A minibinder against a Bacteroidota nuclear pore complex subunit

The starting design is a 79-residue minibinder that lays its second and third helices against a largely helical face of the target. The target is annotated as a nuclear pore complex subunit from unclassified Bacteroidota, and may be a single domain of it.

Target: MDVLNLKGTDDTPTIVLNAEEKVFNISGRSLPEDAASFYNPVLTWLDDFATTQSGVAMKFEVKLEYFNTASSKLLLDIFSKLESINSNNGNSVNLEWYYEDDDEDMMEAGEEYSELVELNFTLKQY

Starting design: SRLERILAEAQEHLAGREDQEAYEVAVDVFFTMRHEAWPTRREYRSTGENREQKLEDIELYRQIIPVAFDFIKYMRRLQ

In silico complex, binder last:
Amino acid sequence: MDVLNLKGTDDTPTIVLNAEEKVFNISGRSLPEDAASFYNPVLTWLDDFATTQSGVAMKFEVKLEYFNTASSKLLLDIFSKLESINSNNGNSVNLEWYYEDDDEDMMEAGEEYSELVELNFTLKQY
Amino acid sequence: SRLERILAEAQEHLAGREDQEAYEVAVDVFFTMRHEAWPTRREYRSTGENREQKLEDIELYRQIIPVAFDFIKYMRRLQ
């Protein structure tokens, strides 16, 4: 599989999706002007992963300082794709959701996503 | 108020419906109101001038958010 490697900016997160190295990470700040266009490569990559990979234990890391409303909807789409990966081809997904010690909003967001999708969420304080 | 119109529109769209359009409306409502209810996220927000109105709006959002959330959970189980 090709590697997806997007360098973050002040308003867009760093994204690394590398099946060979088993790195699956979204980090930084997510305030894209057009969230659907920004995240489409991620959704496409996950679709390709679902059709070409099997038997992978995926640790998917999300460490966002902030994300806007439009990103919230695209994150749910991403997690829905991970849900499908977790259910098929002997793959498994553990989603690691990072939140700062005093960030109740980010902690609550992780808890809410964990109730919406059928994935193992590990909430990690830092 | 603006919030009452948003709630009324969501209720009208969701009245007894169990389809993809209703689900998408519920998702929009939930995340829009969740983000409005994040008062501790202060990247550039001024809290002095609009503070009282924001606190009243947040309290209303906190009443609506669980309803939208439960509907989303229900709809996802149907899929």
């Amino acid at each position: 599989m090709d590697v997806l490697n997007l360098k973050g900016t002040d308003d867009t997160p760093t994204i690394v999706l590398n099946a060979e190295e088993k790195v699956f990470n979204i980090s930084g700040r997510s305030l894209p002007e057009d969230a659907a266009s920004f995240y489409n490569p991620v959704l496409t990559w996950l679709d390709d992963f679902a059709t070409t990979q099997s038997g992978v234990a995926m640790k998917f890391e999300v460490k966002l300082e902030y994300f806007n409303t439009a990103s919230s909807k695209l994150l749910l789409d991403i997690f829905s794709k991970l849900e499908s990966i977790n259910s098929n081809n002997g793959n498994s997904v553990n989603l690691e959701w990072y939140y700062e010690d005093d960030d109740e909003d980010m902690m609550e967001a992780g808890e809410e996503y964990s109730e919406l999708v059928e994935l193992n969420f590990t909430l990690k304080q830092y | 108020s603006r919030l009452e119109r948003i709630l009324a529109e969501a209720q009208e769209h969701l009245a007894g419906r169990e389809d993809q359009e209703a689900y998408e409306v519920a998702v929009d409502v939930f995340f829009t109101m969740r983000h409005e209810a994040w008062p501790t996220r202060r990247e550039y927000r001024s809290t002095g001038e609009n503070r009282e109105q924001k606190l009243e709006d947040i309290e209303l959002y906190r009443q609506i958010i669980p309803v939208a959330f439960d509907f989303i959970k229900y709809m996802r189980r149907l899929q």

From helix 2, the binder's Phe31 packs against the target's Ser72, Lys73, Leu76 and Tyr113, while its Arg34 pairs with the target's Glu108 and Glu112. From helix 3, Phe69, Ile72, Lys73 and Arg76 gather around the target's Leu116. All structures and outcomes here are computed, by comparing predicted interfaces, and none is measured. Each trial adds mutations to the incumbent, the best design so far.

1. Y23V with R41E gives a poorer predicted binder. Tyr23 grazes the target's Leu76 and Arg41 rests on its Tyr66, whereas neither replacement holds a contact. The binder's Lys73 and Arg76 also stop packing on the target's Leu116. A glutamate may be unwelcome near this acidic surface, but the two effects cannot be separated.

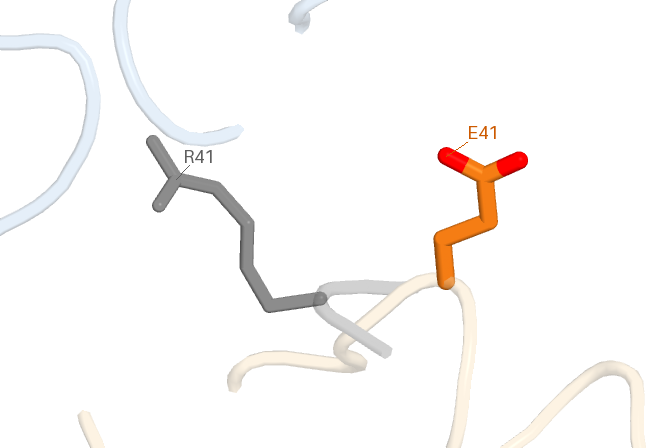
R41E, with the old binder laid onto the new pose and no target residue near enough to draw; close-ups show old side chains in gray, new ones in orange and target residues in blue. Only one of the repeated predictions is pictured each time, with dashes for its possible hydrogen bonds; the text follows the consensus of the predictions, so the two can differ.

2. T32N and E43Y also make a poorer predicted binder. Asn32 brushes the target's Thr69, as threonine does, and also its Lys73; position 43 makes no lasting contact either way. The binder's Arg41 and Arg42 even gain salt bridges, so the contacts do not explain the decline.

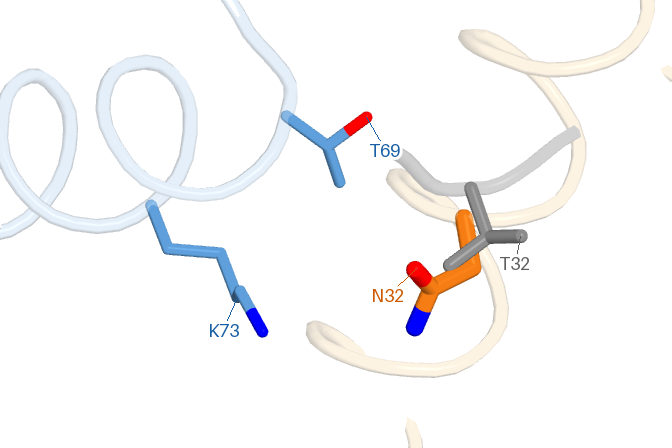
T32N beside the target's Thr69 and Lys73.

3. With F30A and K73R, the design is a poorer predicted binder. Alanine gives up the packing of Phe30 on the target's Glu112. Arginine keeps the salt bridge to the target's Glu115 but packs there instead of on Leu116, and the binder's Phe69 slips off Glu115. Reduced nonpolar contact is a plausible cause.

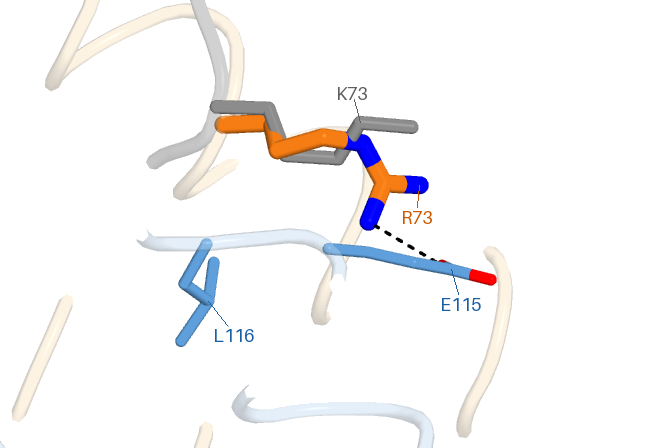
K73R with the target's Glu115 and Leu116.

4. F69H and R76D yield a far poorer predicted binder, which cannot be placed on the target with confidence. In the incumbent, Phe69 covers the target's Glu112, Glu115 and Leu116. Arg76 pairs with the target's Glu83, packs on Leu116 and hydrogen-bonds to Ser80 and the Leu116 backbone. Histidine is more polar than phenylalanine, and aspartate would bring like charge toward Glu83, so either could be responsible.

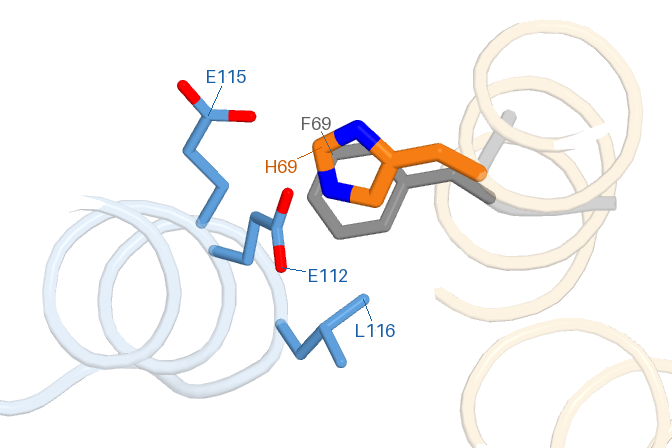
F69H with the target's Glu112, Glu115 and Leu116.

5. The pairing of S1N and R34A is a far poorer predicted binder, again with no reliable pose. Ser1 lies in a loop without steady target contact, while Arg34 bridges the target's Glu108 and Glu112. The likelier cause is that alanine offers these carboxylates no polar partner.

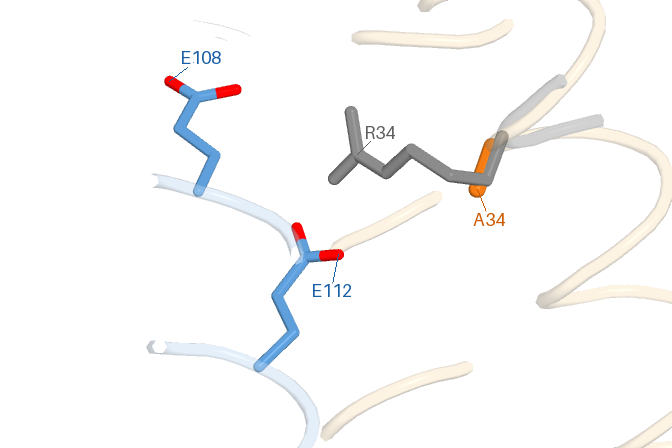
R34A with the target's Glu108 and Glu112.

6. R45K and P66E produce a far better predicted binder, and both are carried forward in a new incumbent. Lys45 forms a salt bridge to the target's Glu104, where arginine has no steady partner. The binder's Arg41 and Arg42 engage the target's Glu108 and Asp105, and its His35 bonds to the target's Phe67 backbone, although Val27 loses its packing. Position 66 stays off the target, but replacing proline may regularize helix 3. Closer charge pairing probably helps, though neither mutation can be credited alone.

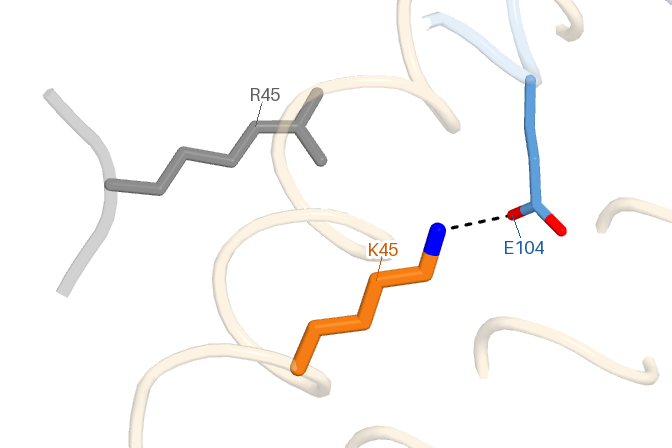
R45K with the target's Glu104, the old binder laid onto the new pose.

7. Together, F31W and K73R make a far poorer predicted binder. Tryptophan retains the target's Ser72 and Tyr113 but loses its Lys73 and Leu76, while the binder's Trp38 moves from the target's Tyr66 and Phe67 to Ala109. Arg73 preserves the contacts of lysine, which suggests that the larger ring at position 31 fits badly.

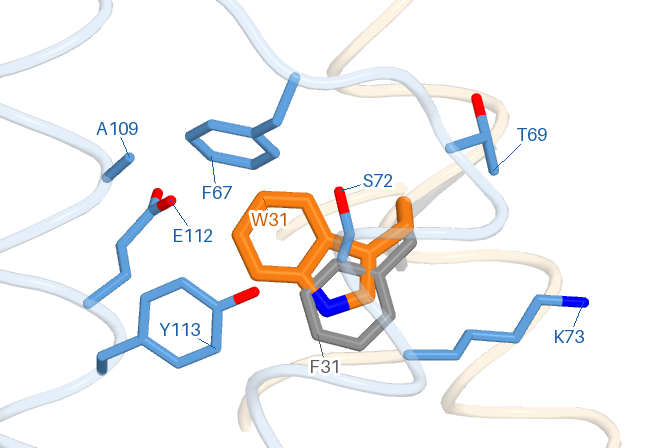
F31W among target residues including Ser72, Lys73 and Tyr113.

8. A far poorer predicted binder results from F30L and R76H. Leu30 only skims the target's Glu112, on which phenylalanine packs. His76 keeps its packing and backbone hydrogen bond at the target's Leu116 but loses Ser80 and Glu83. Being shorter and mostly neutral, histidine is probably a weak substitute for arginine here.

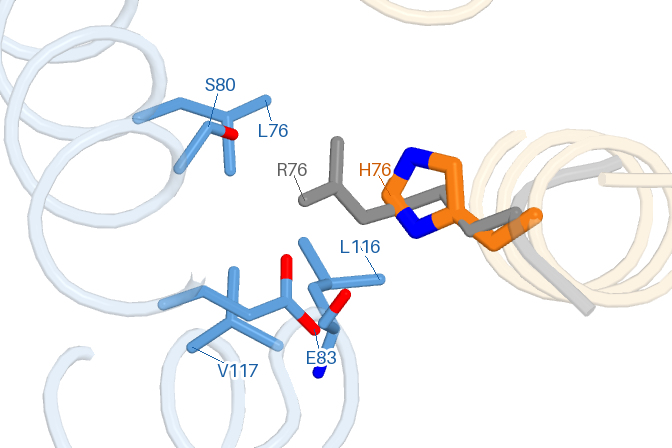
R76H with the target's Ser80, Glu83 and Leu116.

9. F31S with F69Y is likewise a far poorer predicted binder. Ser31 trades all the packing of the ring for a hydrogen bond to the target's Ser72. Tyr69 still packs on the target's Glu112 and Leu116, and hydrogen-bonds to Glu115 and the Glu112 backbone. The binder's His35 loses its bond to Ser72, and its Arg76 no longer packs on Leu116. The new polar contacts apparently do not repay these losses.

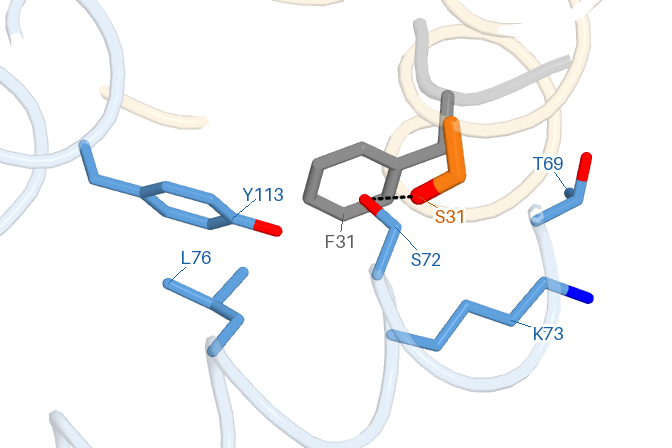
F31S with the target's Ser72, Lys73, Leu76 and Tyr113.

10. E56R and D70N leave predicted binding about the same, and the incumbent stays. Both sit on helix 3 with no steady target contact before or after, which may be why making the binder more positive here achieves little.

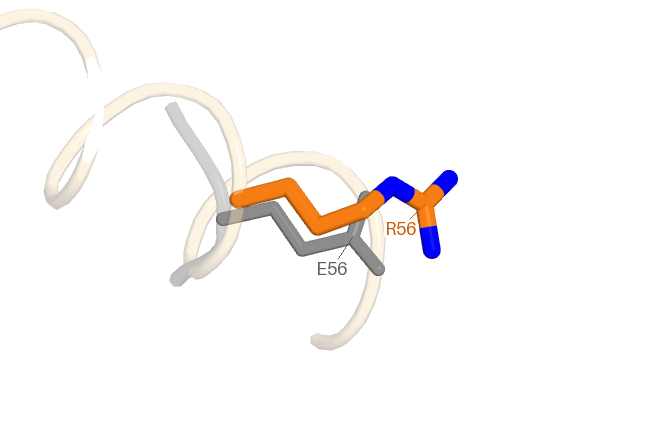
E56R, with no target residue near enough to draw.

11. With T32E and I65L, the design is neither a better nor a poorer predicted binder, and the pair is not kept. Glu32 adds a light touch on the target's Lys73 to that on Thr69, and Leu65 gives up a faint contact with the target's Glu112. Both positions appear peripheral.

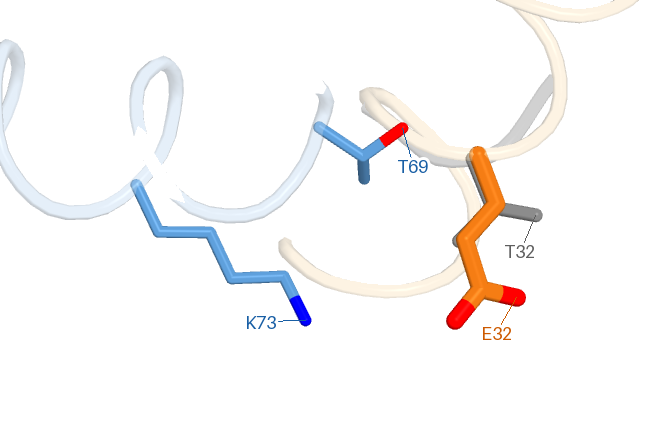
T32E beside the target's Thr69 and Lys73.

12. R34Q and A37Y give a better predicted binder, which becomes the incumbent. Arg34 has a hydrogen bond to the target's Ser72 and a salt bridge to its Glu112; glutamine replaces these with a hydrogen bond to Glu112. Tyr37 just reaches the target's Glu108, where alanine makes no contact. The binder's Trp38 leaves the target's Tyr66 and Phe67 to pack on Ala109 and bond to Glu108. The credit cannot be divided, but comparison with R34A suggests that position 34 needs a polar partner for Glu112, charged or not.

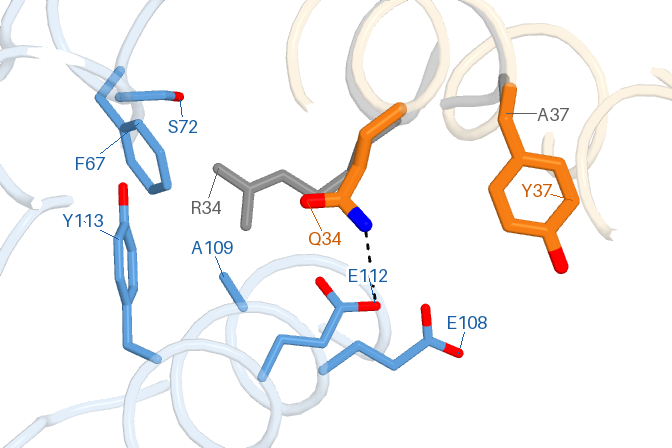
R34Q and A37Y with target residues including Ser72, Glu108, Ala109 and Glu112.

13. T32E and E56R make no appreciable difference to predicted binding and are dropped. Glu32 now forms a salt bridge with the target's Lys73, while Arg56 again finds no partner. The binder's Asp28 already pairs with that lysine, so a second carboxylate may add little.

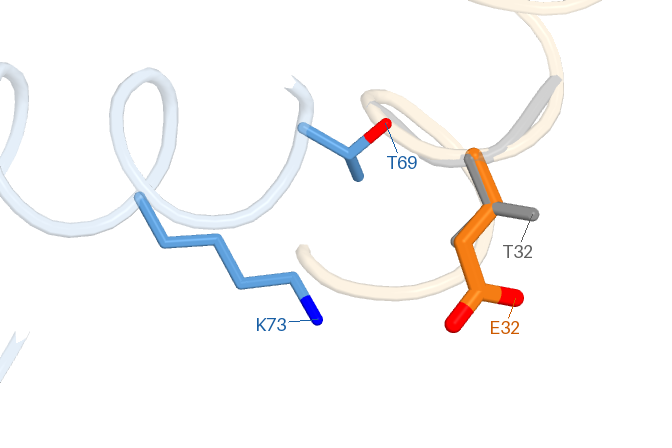
T32E with the target's Thr69 and Lys73.

14. A15K and W38G make the design a far poorer predicted binder. Position 15 is in a loop and contacts the target in neither form. Glycine barely meets the target's Asp105, whereas Trp38 packs on Asp105 and Ala109 and bonds to Glu108. The binder's Lys45 also loses its salt bridge to the target's Glu104. Removing the indole probably leaves a gap, and glycine may loosen the helix.

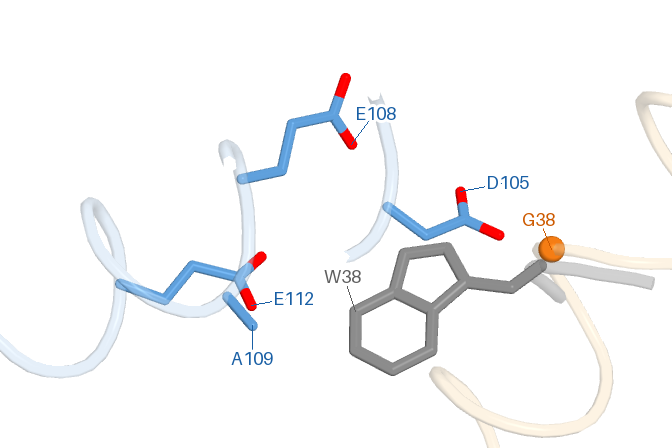
W38G with the target's Asp105, Glu108, Ala109 and Glu112.

15. Introducing Y37W and K45P gives a poorer predicted binder. Trp37 grazes the target's Glu108 much as tyrosine does, but proline forfeits the salt bridge from Lys45 to the target's Glu104. The binder's Arg41 also leaves Glu104, and its Trp38 loses the bond to Glu108. Proline, which removes a charge and may distort helix 2, is the stronger suspect.

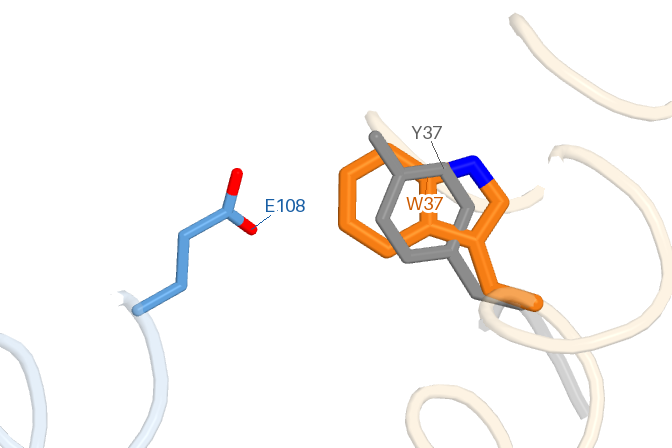
Y37W beside the target's Glu108.

16. D28E with Y37L is about as good a predicted binder as the incumbent, which remains in place. Glu28 preserves the salt bridge to the target's Lys73, and Leu37 the light contact with its Glu108. Elsewhere, gains and losses seem to balance: the binder's Arg62 pairs with Glu108, for instance, while its Trp38 stops bonding to it. An aromatic ring appears dispensable at position 37.

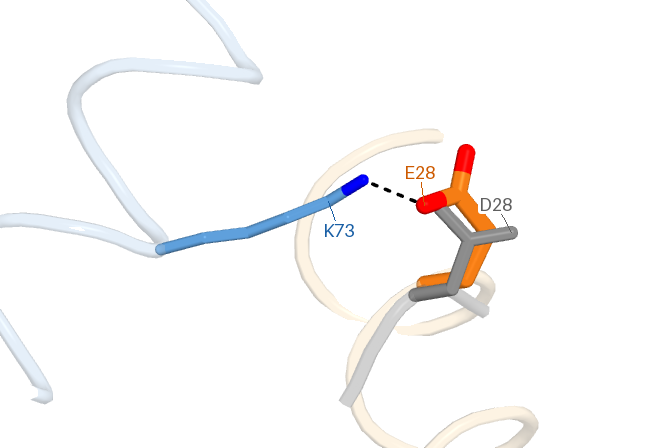
D28E with the target's Lys73.

17. F31A and H35Y result in a poorer predicted binder. Of the target residues that Phe31 covers, alanine keeps only Lys73. His35 packs on the target's Phe67, Asn68 and Thr69 and hydrogen-bonds to Ser72, whereas tyrosine merely brushes Tyr66, Asn68 and Thr69. Both mutations thin the interface, and either may account for the decline.

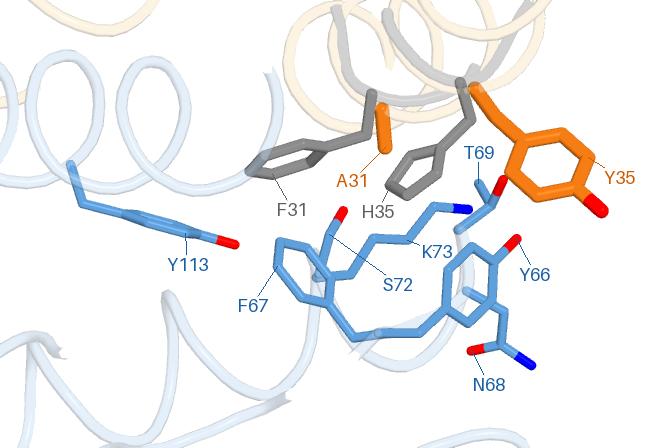
F31A and H35Y with target residues including Phe67, Asn68, Thr69, Ser72, Lys73 and Tyr113.

The best design overall comes from trial 12 and carries R34Q, A37Y, R45K and P66E. It is a far better predicted binder than the starting design, with a confidently modelled interface.

Final design: SRLERILAEAQEHLAGREDQEAYEVAVDVFFTMQHEYWPTRREYKSTGENREQKLEDIELYRQIIEVAFDFIKYMRRLQ

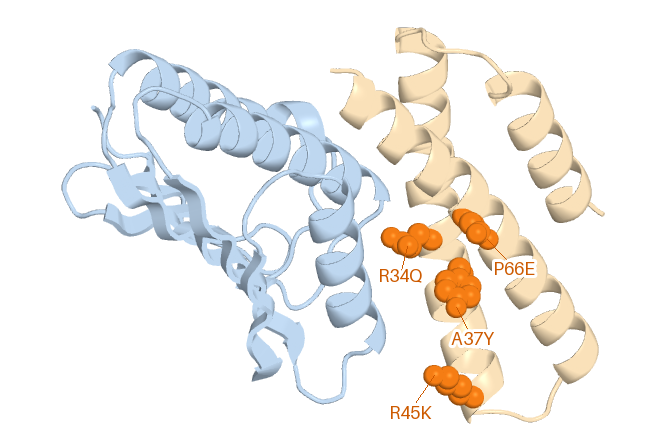
The final complex, with the target in pale blue, the binder in pale orange and side chains that differ from the start as orange spheres.

Because the mutations come in pairs, the preferences of single positions are inferences. On the binder's helix 2, the predictions favor phenylalanine at 30 and 31, tryptophan at 38, and histidine at 35 beside the target's Ser72. Position 28 accepts either acid opposite the target's Lys73, and position 34 suits a hydrogen-bond donor such as glutamine opposite its Glu112. The binder's Arg41, Arg42 and Lys45 supply positive charge to the target's acidic stretch from Asp103 to Glu108.

On helix 3, the predictions favor keeping Phe69, Ile72 and Lys73 around the target's Leu116, with Arg76 reaching its Ser80 and Glu83. Added charge at binder positions 32 and 56 brings little. They disfavor shrinking the aromatic side chains at 30, 31 and 38, enlarging the ring at 31, placing acids at 41 or 76, and putting proline at 45.